Researcher: The target is the acyl-[acyl-carrier-protein] dehydrogenase MbtN from Mycolicibacterium: MGAADHLVARAGTGLAAISWGLAHERMSIAGQVASSCQRVLGVTHARMLARRQFGSTLFEHQALRMRMADLQARVDLLRHGLDGIAAAGRLDLRAAAAVKVTAARLGEEVLSECMHLFGGSGYLVDETPLGRWWRDMKLARVGGGTDEVLWELVAAGMKPDVDGYAEMVRDAAR

The starting minibinder is: MSEEEVRERLREIAERLEEIAERAEADPSEEGNREAYREVLRLLFEMWDVVVSYRGWSPSFPEADALEKNRLAALLALRAR

Predicted complex (target, then binder):
Amino acid sequence: MGAADHLVARAGTGLAAISWGLAHERMSIAGQVASSCQRVLGVTHARMLARRQFGSTLFEHQALRMRMADLQARVDLLRHGLDGIAAAGRLDLRAAAAVKVTAARLGEEVLSECMHLFGGSGYLVDETPLGRWWRDMKLARVGGGTDEVLWELVAAGMKPDVDGYAEMVRDAAR
Amino acid sequence: MSEEEVRERLREIAERLEEIAERAEADPSEEGNREAYREVLRLLFEMWDVVVSYRGWSPSFPEADALEKNRLAALLALRAR
């Protein structure tokens, strides 16, 4: 009995109602994380512009700017993904699991990188609230399901291209 | 945003959510339910943007907690149809 069998059992009448509630909670957590990440990136960007090291702002340093750009691009994609799921106009259990696990992991990365860019002041509650943000983000990793639980839900929907693989093997034997 | 502005925006979102729930209850067509679902999710994402604009990252507003509970109930009601 694999994870797919557990998902089918959870889709029974009473389990269907619980599954819908959990999927909705996952969408909410993902939305909260996306909004928080955008705010954290925006504040960190402003801090980098206001902070100088050796006559340049931190944002003028290419390596740091590229790091910020990578995080921002991934947050932008997350927000587009949430919009696309909403636009479908129906509950999708796999999509909710996928977006929540992706959001929670990205959120941890965003906070970790931004705390580094704040240096020591990222840990000082009086200067910035990043420590409180870190604790709140760790709750997002647990609430609505752990990474492993959510990845099992995603895996249950994966479909192998058996014919494509068989064709590839025959061609290689030629 | 100030705290007062956030609370006003959350009240506005709550009113819009109630209107959507009432429309969905009164007219449970498939098309109507799909549109109500889209609207509720967009309001949810708007709610988080509003909350975060004040304190950044912590959903410490009791109004936001109550709104999320009401939104969940509304979504379950739409789905049950």

Modeller: All structures and binding effects here are computed estimates that await experimental confirmation.

Researcher: If we change the binder's W to N at position 48, do we lose affinity?

Modeller: Yes, predicted affinity falls, so the starting design remains the incumbent. W48, in helix 2, lies against target G31 and Q32 and hydrogen bonds to the side chain and backbone of target S28. Asparagine keeps the packing but loses those bonds, probably because it is too short.

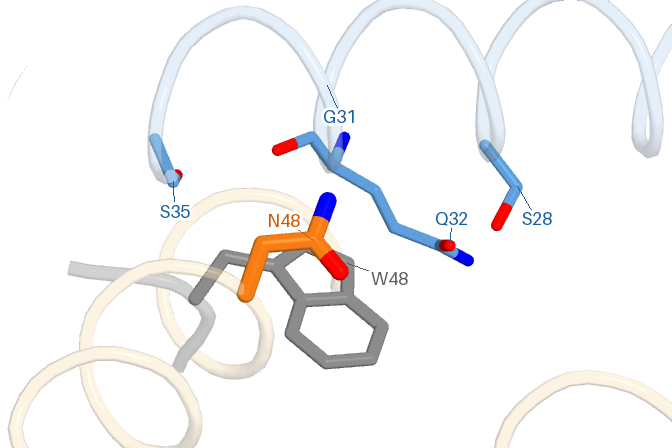
W to N at position 48, with the old side chain gray, the new one orange, and target S28, G31, Q32 and S35 blue. The close-ups each come from a single predicted structure, whose polar contacts are dashed; the description keeps to bonds found in a majority of the models.

Researcher: Would R to S at position 34, Y to F at 37 and R to M at 55 be a gain or a loss for binding?

Modeller: A large predicted loss. In helix 2, R34 touches target G89 and Y37 covers the target's G89 to L91 loop, while binder loop residue R55 has no steady partner. The variant cannot be placed reliably, so the responsible change is unclear.

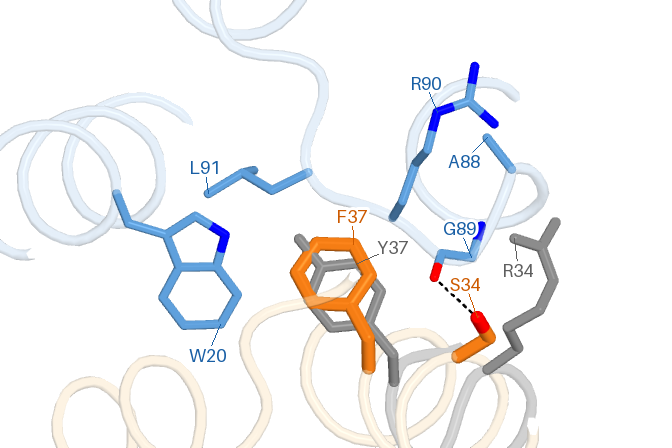
Y to F at position 37 and R to S at 34, near target G89, R90 and L91.

Researcher: Does a variant with R to E at position 38, L to M at 44 and S to D at 58 bind better or worse than the incumbent?

Modeller: Much worse; modelled binding drops and the pose becomes uncertain. Binder R38 hydrogen bonds to the backbone of target A87, L44 rests on target S28, and S58 makes no lasting contact. Glutamate cannot donate that bond, which may contribute.

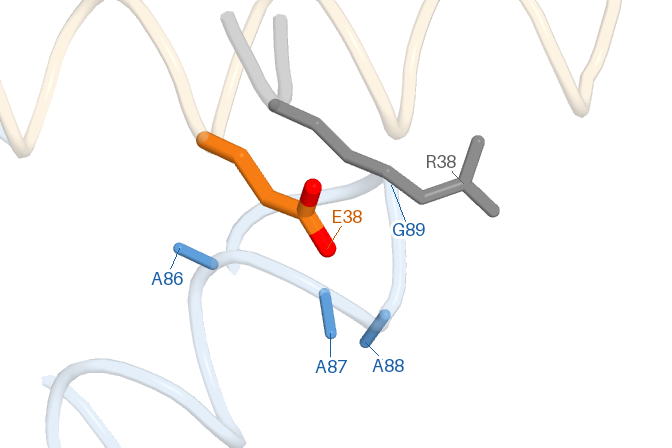
R to E at position 38, beside target A86 through G89.

Researcher: If we make R to L at position 38, V to K at 52 and S to Q at 53, do we lose affinity?

Modeller: Yes, computed affinity falls sharply, with no dependable pose. Leucine lacks R38's hydrogen bonding group. Further along helix 2, V52 sits against target S35, S36 and R39, and S53 grazes that arginine. Lysine might repel it, but these effects cannot be separated.

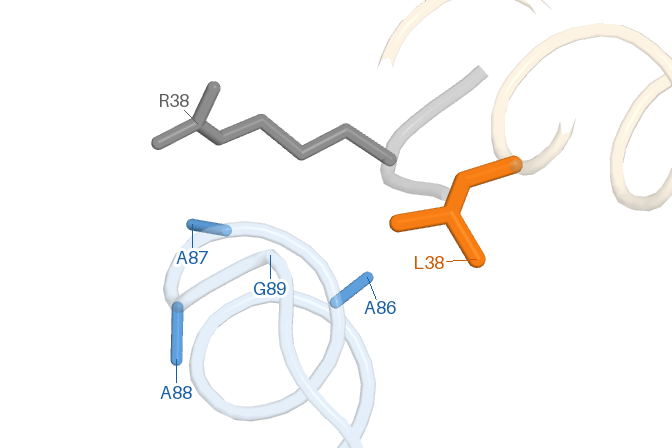
R to L at position 38, overlaid on the incumbent's pose beside target A86 through G89.

Researcher: Would F to N at position 45 be a gain or a loss?

Modeller: A large predicted loss, leaving no convincing placement. F45, in helix 2, presses against target G31 and L82. A small polar amide probably cannot replace the ring on this nonpolar patch.

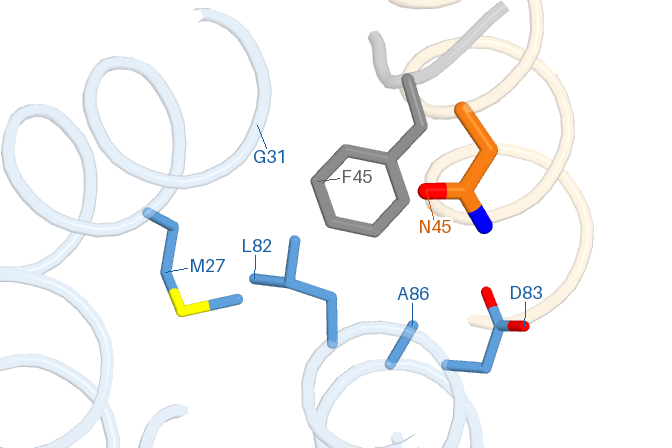
F to N at position 45, overlaid on the incumbent's pose near target M27, G31 and L82.

Researcher: Is binding better or worse with L to I at position 44, D to Y at 49 and S to A at 58?

Modeller: Far worse in the prediction, and the pose is unresolved. Binder D49 hydrogen bonds to target S35 and forms a salt bridge with target R79. Bulky, neutral tyrosine cannot keep that bridge, a plausible cause, though the other changes may matter.

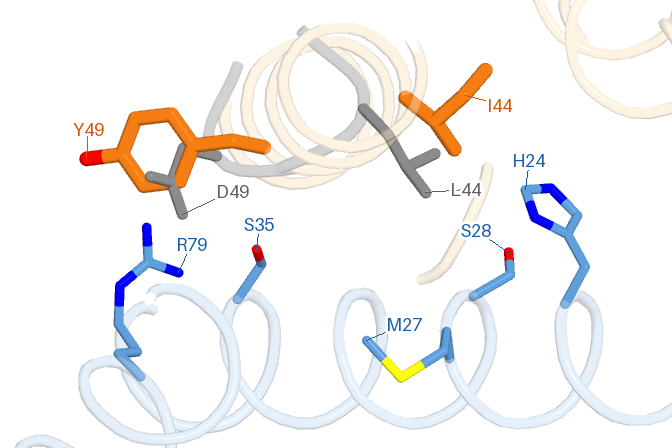
D to Y at position 49 and L to I at 44, with target S28, S35 and R79.

Researcher: If we make L to F at position 76, do we lose affinity?

Modeller: Yes, expected affinity falls. Both side chains reach from helix 3 to target W20, so the contacts do not explain the loss.

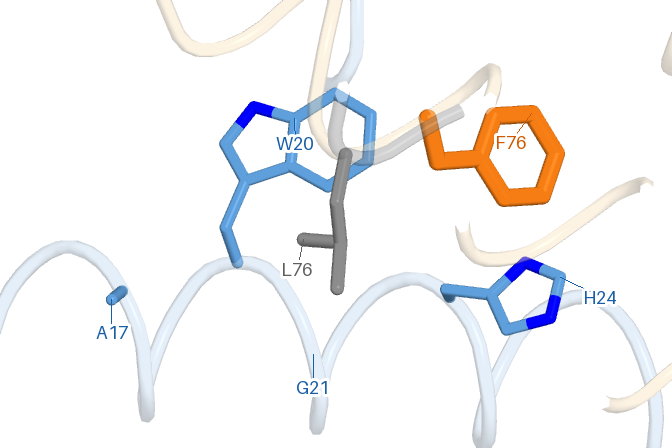
L to F at position 76, near target A17, W20, G21 and H24.

Researcher: Would R to K at position 38 with L to M at 76 be a gain or a loss?

Modeller: A predicted loss, without a trustworthy pose. Lysine keeps the charge but may not reproduce arginine's fit against target A87 and G89. Methionine could equally disturb the contact with target W20.

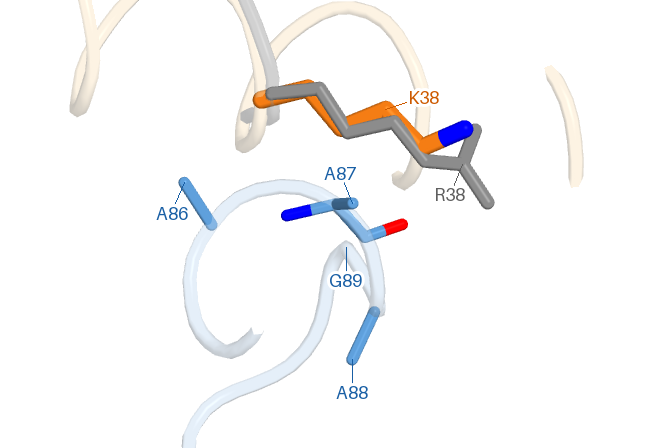
R to K at position 38, beside target A86 through G89.

Researcher: I'm deciding whether to order D to E at position 49. Does it bind better or worse?

Modeller: Much worse; computed binding drops and no clear pose emerges. The charge is unchanged, which suggests that pairing with target S35 and R79 depends on aspartate's shorter reach.

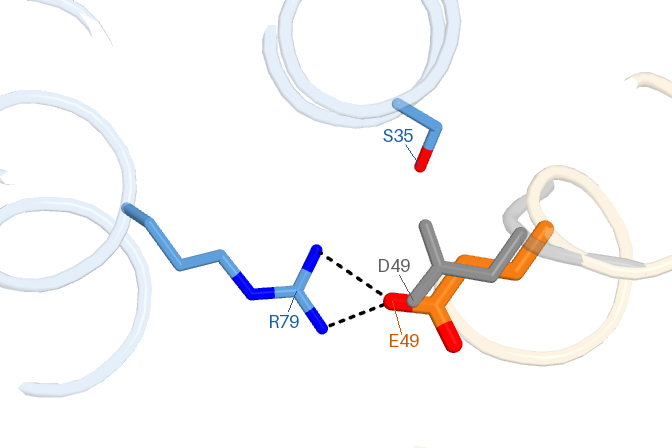
D to E at position 49, with target S35 and R79.

Researcher: If we make L to E at position 44 and L to A at 75, do we lose affinity?

Modeller: No, we gain predicted affinity, and this becomes the incumbent. E44 still rests on target S28 and adds a hydrogen bond to it. In helix 3, L75 lay against target H24, whereas A75 only brushes target L7, V8 and A11.

The binder also shifts. Its Y37 leaves target G89 and hydrogen bonds to H24, and its A21 and E22 reach target A4 and A3. Binder E68 and L72 lose target S28 and H24, respectively. Neither change can take sole credit.

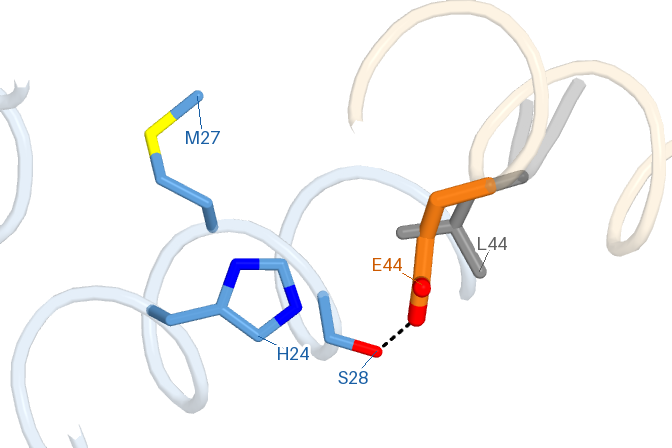
L to E at position 44, with target H24, M27 and S28.

Researcher: Would D to P at position 49 with A to N at 73 be a gain or a loss?

Modeller: A large modelled loss, with no settled pose. Proline removes the carboxylate that engages target S35 and R79, and may distort helix 2. Asparagine could also crowd target H24, which binder A73 touches.

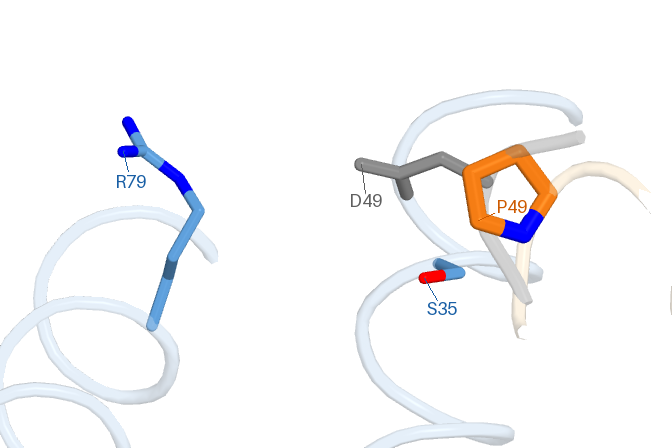
D to P at position 49, with target S35 and R79.

Researcher: Is binding better or worse with W to T at position 48 and L to M at 72?

Modeller: Far worse, as predicted binding drops steeply and the placement is uncertain. Threonine, like asparagine, probably cannot replace tryptophan's bonds to target S28. Binder L72 now touches target A4 and L7, so its replacement may contribute.

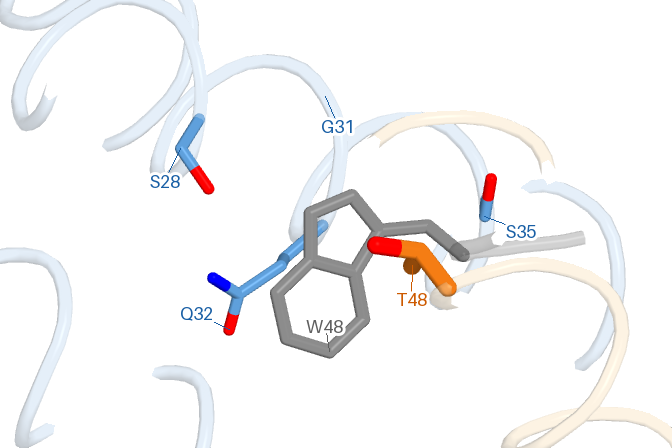
W to T at position 48, with target S28, G31, Q32 and S35.

Researcher: If we make V to M at position 52, do we lose affinity?

Modeller: No, computed affinity rises, and M52 joins the incumbent. In the shifted pose, valine touches only target S35. Methionine also reaches target S36 and R39, with a backbone hydrogen bond to R39. Its longer, flexible, uncharged side chain seems to cover this surface better.

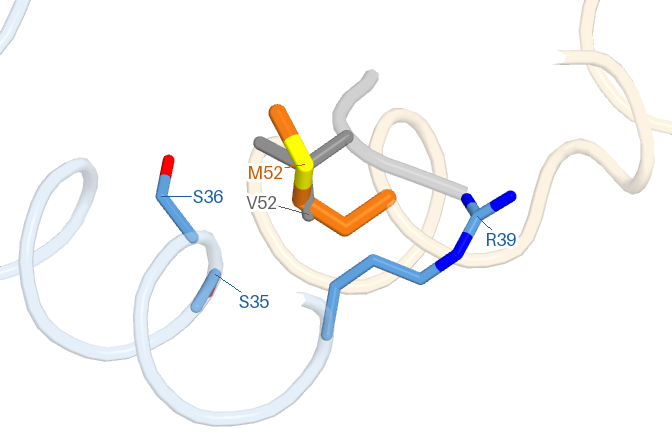
V to M at position 52, with target S35, S36 and R39.

Researcher: Would G to D at position 56 be a gain or a loss?

Modeller: A predicted loss. This binder loop glycine makes a backbone hydrogen bond to target R39. Aspartate finds no steady partner, and binder F45 loses contact with target M27. The loop may need glycine's backbone freedom.

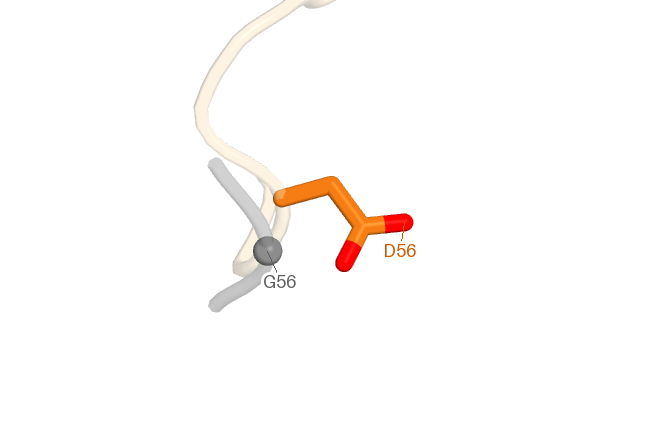
G to D at position 56, with no target residue close enough to draw.

Researcher: Does W to Y at position 57 bind better or worse than the incumbent?

Modeller: Much worse; expected binding drops. From the binder's loop, W57 spans target V43, P129 and W133. Tyrosine meets target R132 instead, and binder L78 loses target A17. The smaller ring apparently cannot fill that hydrophobic patch.

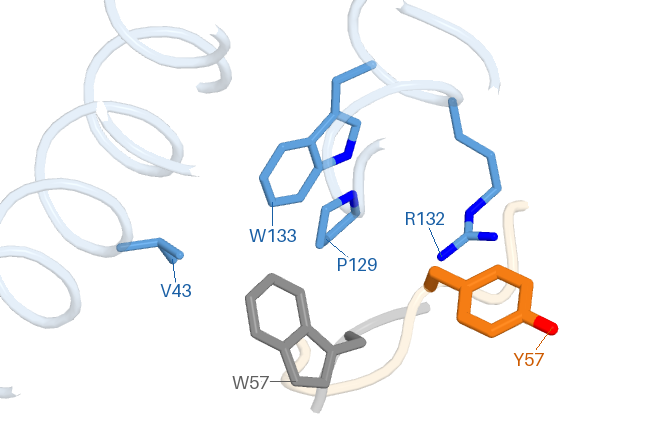
W to Y at position 57, with target V43, P129, R132 and W133.

Researcher: If we make E to I at position 44, E to Q at 68 and R to F at 71, do we lose affinity?

Modeller: No, we gain predicted affinity, and all three are kept. I44 stays against target S28 without glutamate's hydrogen bond, so that bond appears dispensable. In helix 3, Q68 grazes target S28 where E68 had no steady contact, and F71 skims target H24 where R71 leaned on V8.

The pose moves again. Binder Y37 and L72 gain target W20 and H24, and binder R55 adds a backbone hydrogen bond to target R39, while contacts with target A3 and A4 are lost. The benefit cannot be assigned to any single change.

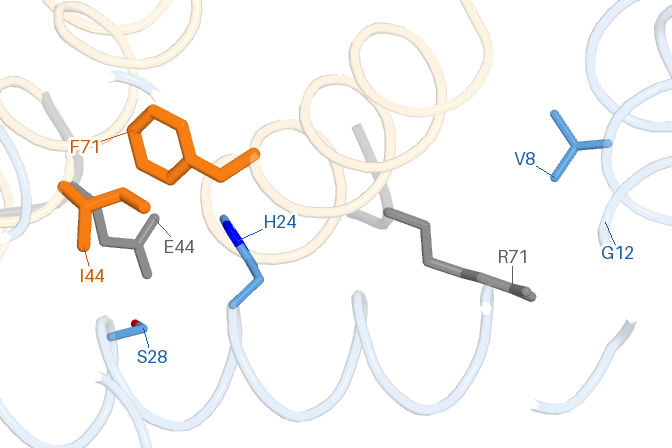
E to I at position 44 and R to F at 71, with target V8, G12, H24 and S28.

Researcher: Which design is best overall?

Modeller: This last variant, carrying I44, M52, Q68, F71 and A75. It is predicted to bind far better than the start, with a confidently modelled interface: MSEEEVRERLREIAERLEEIAERAEADPSEEGNREAYREVLRLIFEMWDVVMSYRGWSPSFPEADALQKNFLAAALALRAR

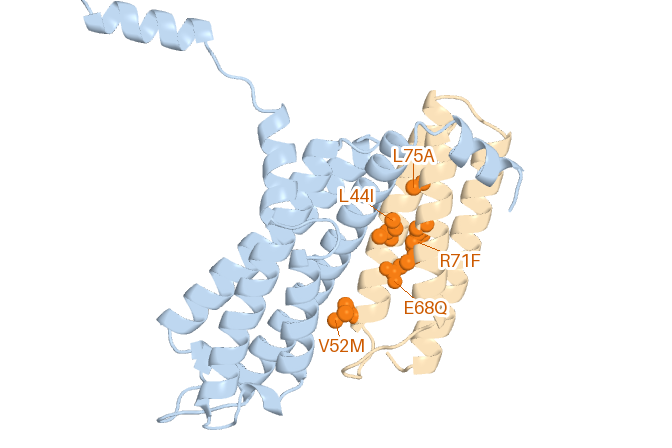
The final complex, with the target pale blue, the binder pale orange and side chains that differ from the start as orange spheres.

Researcher: What does this target want from a binder?

Modeller: The predictions favor an interface carried by helix 2 and the following loop. That means aromatic F45 on target G31 and L82, W48 hydrogen bonding to target S28, and short, acidic D49 at target S35 and R79. Long, uncharged M52 suits target S35, S36 and R39, with flexible G56 in the loop and W57's broad ring on target V43, P129 and W133.

They also favor keeping binder Y37 and R38 near the target's G89 loop, L76 in helix 3, and the combination of I44, Q68, F71 and small A75, although only L76 among these is varied alone. They argue against shrinking the aromatics at 45, 48 and 57, lengthening the acid at 49, or putting aspartate at 56.